# A nanobody against a bacterial four helix bundle protein

Target, a four helix bundle protein from bacteria: MKNYKDLEIYRISYALAIKIHKLSLKLPKYELYEEGSQIRRSSKGITSCIVEGYGRKRYKADFVKFLIYAQASCDETILHLNFIKNAHEIDKKEMQSLLDAYDELGSKINRFIRYVENEWR

Starting nanobody (VHH): EVQLLESGGGEVQPGGSLRLSCAASGFTFSSYYMHWYRQAPGKQREWVSTITTTGITAYASSVKGRFTISRDNAKNTLYLQMSSLRAEDTAVYYCAKGKDDDGIFLDDYYWGQGTLVTVKP

The site is mostly helical. The binder's CDR1 meets target E8, I12, E104 and K108, while CDR2 reaches from target R11 to K19 and across to target D100, A101 and E104. Framework residues Y37 and W47 contact target R11, and CDR3 lies against a largely hydrophobic patch around target L7, I9 and F112.

Numbering is sequential along each chain and follows no antibody scheme. Residues belong to the binder unless marked as the target's. All structures and binding effects here are computed, not measured. Each step is compared with the parent, the best design so far.

## The CDR2 and CDR3 loops

Step 1. How does binding shift, if at all, with F105V and Y109R?

Prediction: It shifts sharply downward. In the parent, F105 rests against target L7, Y54 and F112, and Y109 grazes target E8. The variant cannot be placed reliably on the target, so no new contacts show which substitution is responsible.

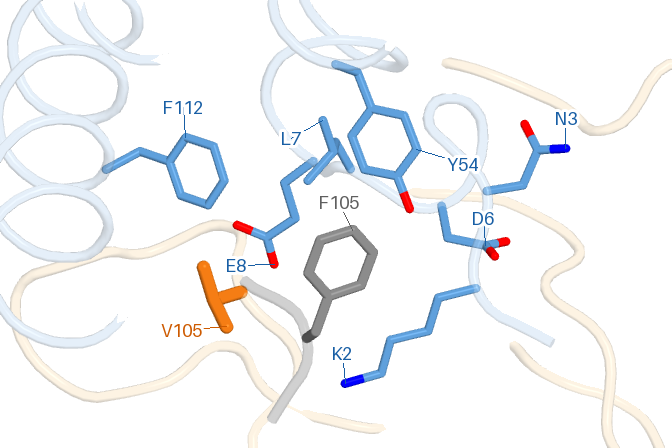
F105V laid onto the parent's pose near target L7, Y54 and F112, with the old side chain gray, the new one orange and target residues blue. Throughout, dashed lines are the polar contacts of just the one model drawn; the discussion ignores those that don't recur across predictions.

Step 2. What is the expected outcome of T53Q with G103N?

Prediction: Probably diminished binding. T53 hydrogen-bonds to target E104, whereas the longer glutamine only leans against it. N103 brushes target E8 and K108, and I104 gains contact with target Y115, but these apparently fail to repay the lost bond.

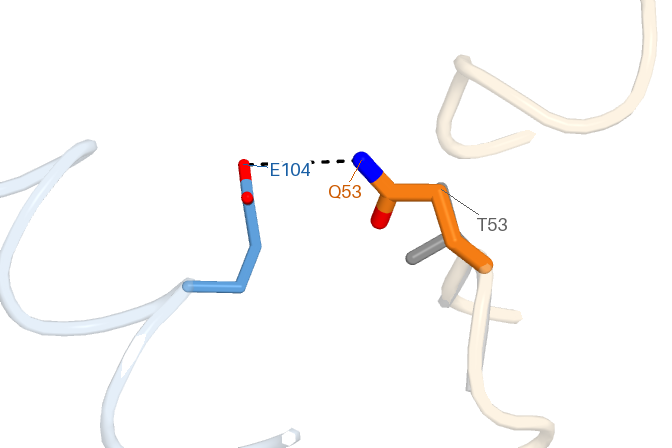
T53Q beside target E104.

Step 3. What happens to binding if we go with T53R and I104K?

Prediction: Binding gets weaker. R53 trades the hydrogen bond to target E104 for a salt bridge. K104 gives up isoleucine's packing against target E8, I9 and F112 and only skims target Y115 and E119. A new charge pair evidently does not guarantee a net gain.

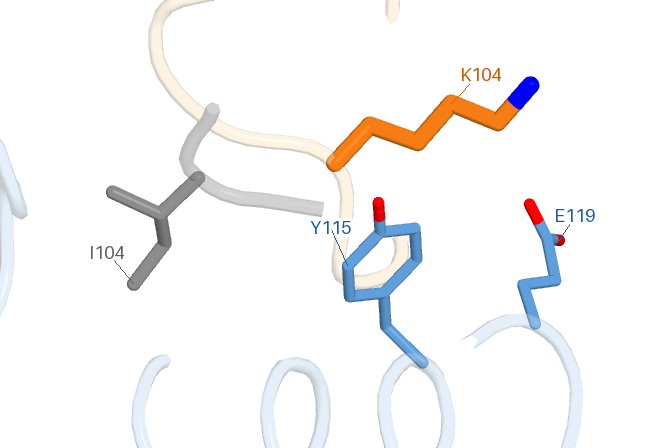
I104K near target Y115 and E119, with the parent laid onto the new pose.

Step 4. Does binding shift with T50I and F105M?

Prediction: It doesn't shift appreciably. T50 hardly reaches target I12, while the larger isoleucine packs against target E8 and I12, and CDR2 gains hydrogen bonds to target E104. However, M105 loses the phenylalanine's contacts and Y33 loses target I12. The gains and losses may cancel.

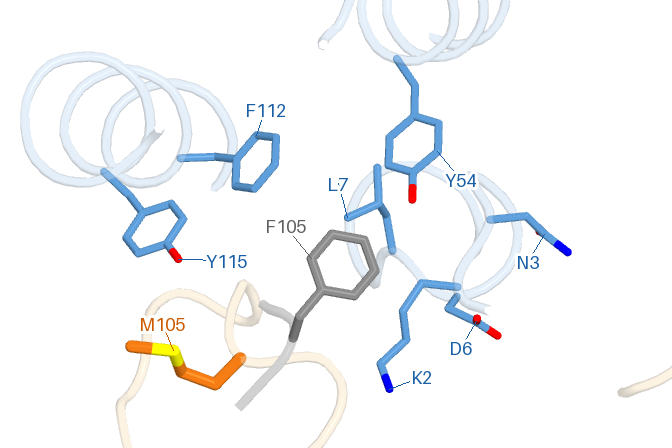
F105M near target L7, Y54 and F112.

## The framework beside CDR2

Step 5. What outcome should we expect from W47L with T50I?

Prediction: Probably greatly diminished binding. The broad ring of W47 lies against target R11 in the parent, and the variant has no dependable pose. Since T50I is tolerated in step 4, suspicion falls on leucine, which offers the arginine no aromatic face.

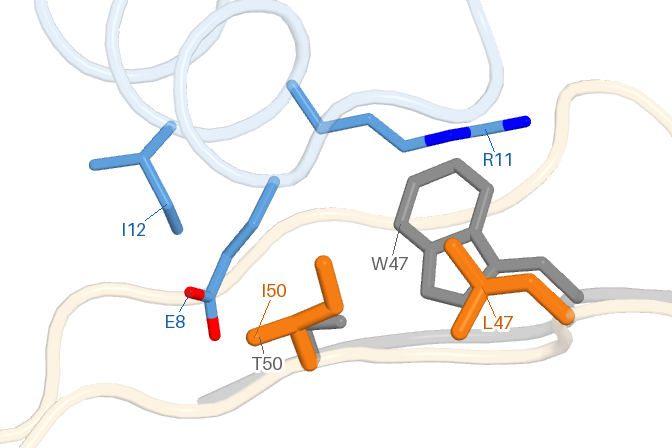
W47L and T50I with target E8, R11 and I12.

## Along CDR3

Step 6. What happens with I104S and F105V?

Prediction: Binding improves, and this variant becomes the parent. S104 retains only a light touch on target E8, losing target I9 and F112, and V105 has no stable partner. The contacts do not explain the gain. The result does suggest that Y109R is the likelier problem in step 1, which shares F105V.

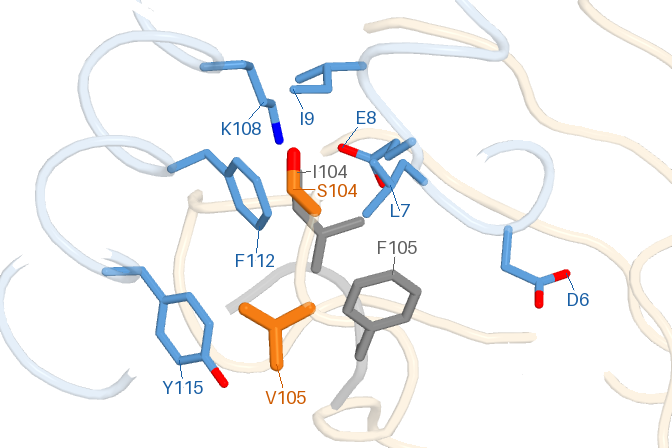
I104S and F105V near target L7, E8, I9 and F112.

Step 7. Which way, if any, does binding shift with S104N and L106A?

Prediction: It shifts far downward. S104's slight contact with target E8 and L106's packing against target D6 both disappear, and the binder adopts a different pose. With the whole arrangement changed, neither substitution can be blamed alone.

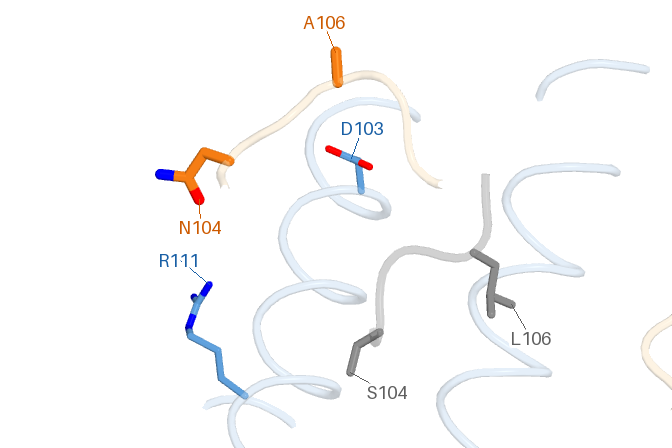
S104N and L106A with target D103 and R111, the parent laid onto the new pose.

Step 8. What is the likely result of L106G with D107Q?

Prediction: Probably unchanged binding. Glycine loses the leucine's contact with target D6, and Q107 remains peripheral, brushing target M1 as well as K2. Leucine appears dispensable here, so its removal alone is an unlikely explanation for step 7.

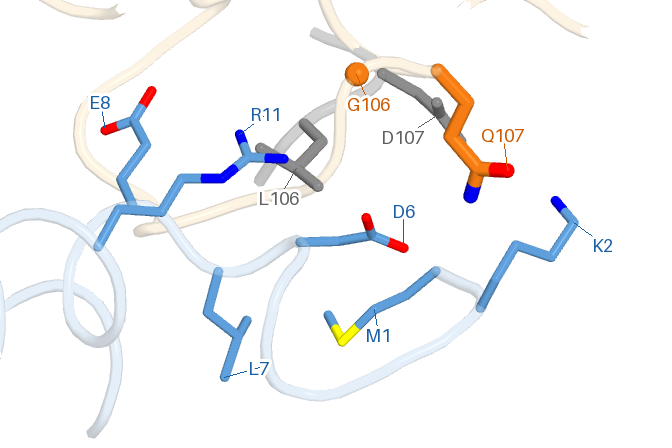
L106G and D107Q near target M1, K2 and D6.

Step 9. What do D101N and V105S do to binding?

Prediction: Nothing really; it is roughly unchanged. D101 only grazes target R111, whereas N101 makes a hydrogen bond to target K108 and a backbone hydrogen bond with target R111, without evident benefit. Position 105 has no lasting contact as valine or serine, which may explain its tolerance.

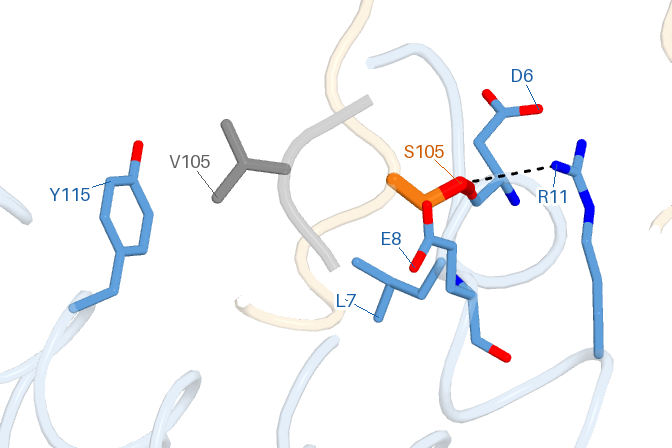
V105S with target D6, L7, E8 and Y115.

Step 10. How does binding respond to D101E and D102W?

Prediction: It shifts downward. The parent's aspartates touch the target only lightly. Both replacements form backbone hydrogen bonds with target K108, and W102 settles against target R111 and Y115. These richer contacts leave the decline unexplained.

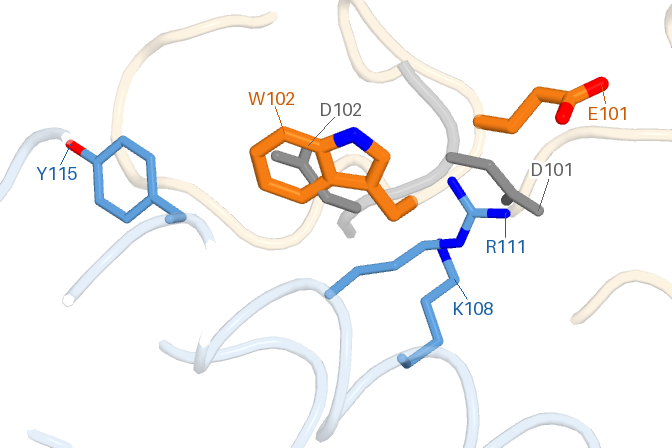
D101E and D102W with target K108, R111 and Y115.

## The residues facing target E8, R11 and I12

Step 11. What is the expected outcome of T50Y with S104M?

Prediction: Probably much weaker binding. The small T50 and S104 just reach target I12 and E8 respectively, and with the larger pair no reliable pose emerges. Crowding against this helix is plausible, though it could arise at either position.

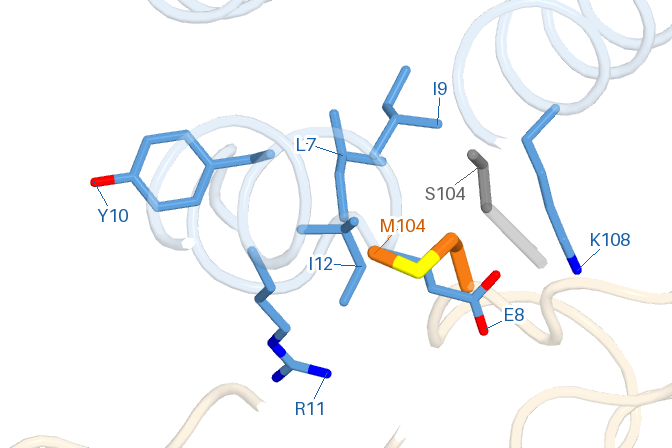
S104M laid onto the parent's pose near target E8, I9, I12 and K108.

Step 12. What happens if we go with Y33W and S104N?

Prediction: Binding improves, and both substitutions pass into the new parent. W33 keeps tyrosine's packing against target I12, E104 and K108, extends it to target E8, and hydrogen-bonds to target E104. N104 goes beyond serine's light touch, hydrogen-bonding to the backbone of target E8 and I9 and packing against target I9 and F112. I56 also gains target I12.

Tryptophan offers a wider ring with an NH donor, and asparagine's amide suits exposed backbone groups. Both may contribute, although step 7 shows that S104N does not bring a predicted gain in every pairing.

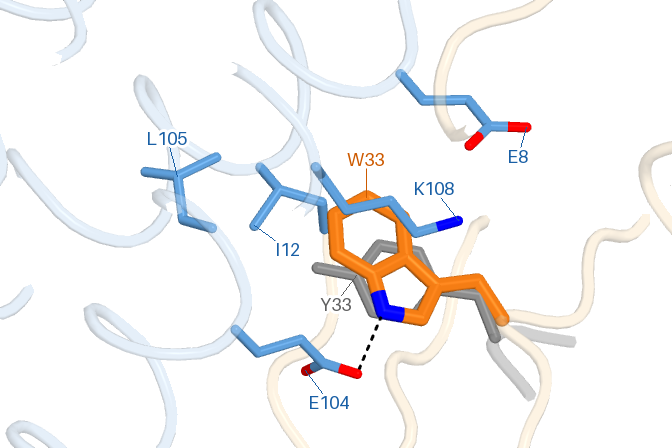
Y33W among target E8, I12, E104 and K108.

Step 13. Is there any shift in binding with W47D and T50L?

Prediction: It shifts steeply downward. D47 stays against target R11 and adds a salt bridge, L50 extends threonine's contact with target I12 to target E8 and R11, and A58 also meets that arginine. Yet Y37 loses its hydrogen bond to target R11. The arginine may be better served by an aromatic face and that bond than by a nearby carboxylate, though L50 could also disturb the fit.

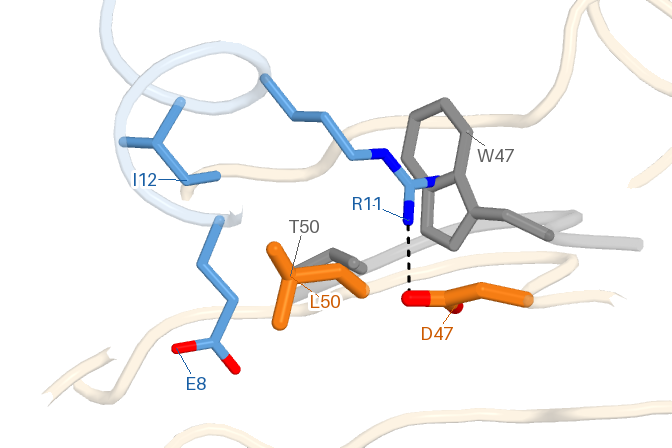
W47D and T50L with target E8, R11 and I12.

## CDR3 and the framework

Step 14. What should we expect from G103P with L106F?

Prediction: Probably about the same binding. Glycine's faint contacts with target E8 and K108 give way to proline packing against target R111. F106 keeps target L7 but exchanges target F112 and W120 for target M1, D6 and Y54. T54 and D101 lose hydrogen bonds, perhaps offsetting the new packing.

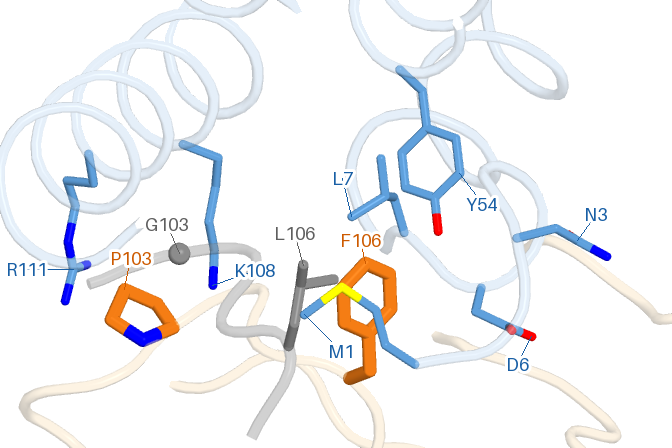
G103P and L106F near target M1, D6, L7, Y54 and R111.

Step 15. What becomes of binding with D101Q and L106W?

Prediction: It stays roughly the same. Q101 loses the backbone hydrogen bond with target R111, and W106 lies against target K2, L7 and Y54 in place of target L7, F112 and W120. This edge of the site seems to accommodate side chains of very different sizes.

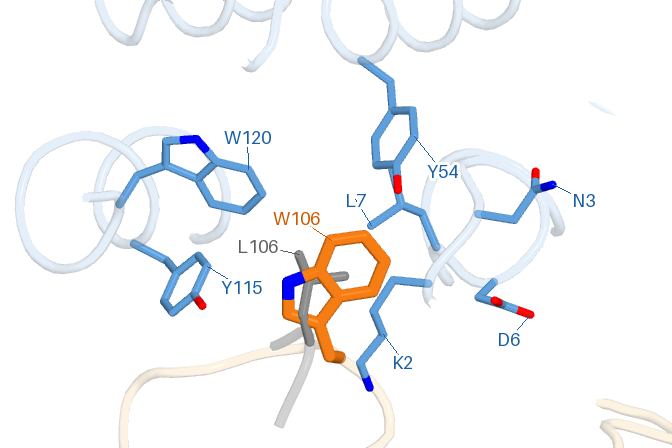
L106W near target K2, L7, Y54 and W120.

Step 16. How does binding shift, if at all, with D102Q and Y109K?

Prediction: It shifts strongly downward. In the parent, D102 merely skims target R111, F112 and Y115, while Y109 hydrogen-bonds to target E8. The variant has no trustworthy pose. As in step 1, losing the tyrosine is the likelier cause, even though its replacement is opposite in charge to the glutamate.

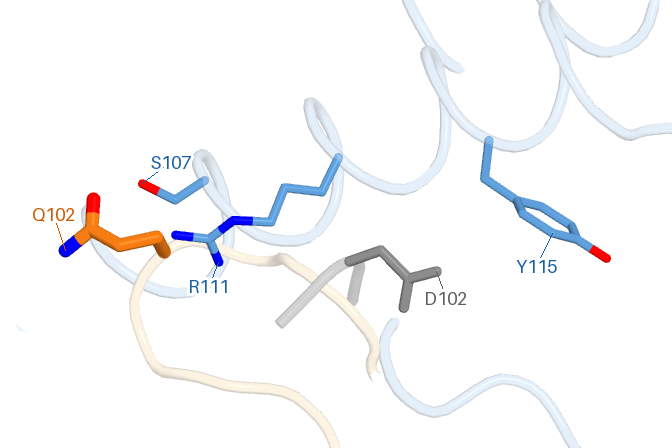
D102Q laid onto the parent's pose near target S107, R111 and Y115.

Step 17. What is the expected outcome of W47E with Y109K?

Prediction: Probably greatly diminished binding. The pair removes both the ring against target R11 and the hydroxyl bonded to target E8, and the binder cannot be positioned with confidence. Complementary charges again appear to be poor replacements for these aromatic residues.

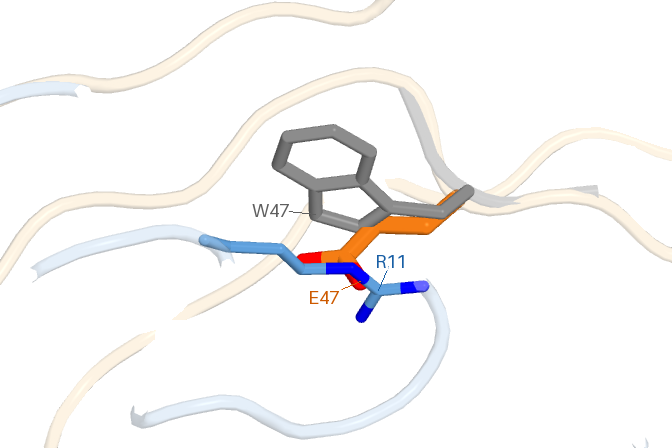
W47E laid onto the parent's pose beside target R11.

## The whole interface

The best design is the variant from step 12: EVQLLESGGGEVQPGGSLRLSCAASGFTFSSYWMHWYRQAPGKQREWVSTITTTGITAYASSVKGRFTISRDNAKNTLYLQMSSLRAEDTAVYYCAKGKDDDGNVLDDYYWGQGTLVTVKP

It carries Y33W, I104N and F105V relative to the start. Its predicted binding is far better, and its interface is modelled with confidence.

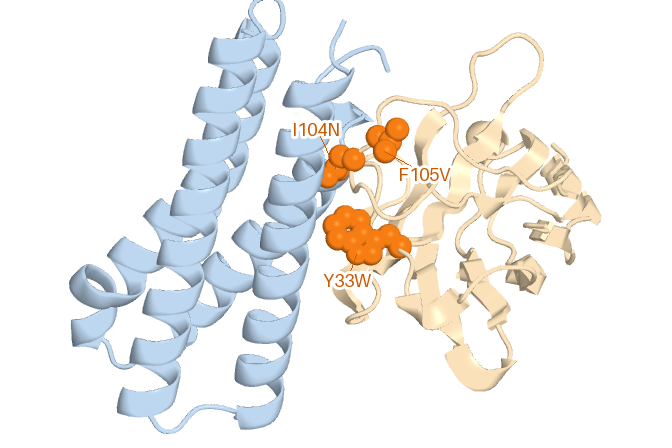
The final complex, with the target pale blue, the binder pale orange and side chains that differ from the start as orange spheres.

The predictions favor a binder that covers target I12 and hydrogen-bonds to the charged residues around it. In the best design, W33, T50, T52 and I56 supply that cover, H35 and Y109 bond to target E8, and Y37 and W47 hold target R11. W33 and the short hydroxyl side chains of T53 and T54 engage target E104. In CDR3, the favored design has asparagine at 104, reaching the target backbone, in combination with tryptophan at 33. Position 105 needs no aromatic ring, and 106 accepts glycine or large aromatics in the pairings tried.

Because substitutions come in pairs, these individual preferences are inferences. The predictions argue against replacing W47 or Y109, placing long side chains at 53, or adding bulk at 50 and 104 together. Above all, they favor keeping aromatic packing and well-placed hydrogen bonds over trading them for charges that merely complement the target's.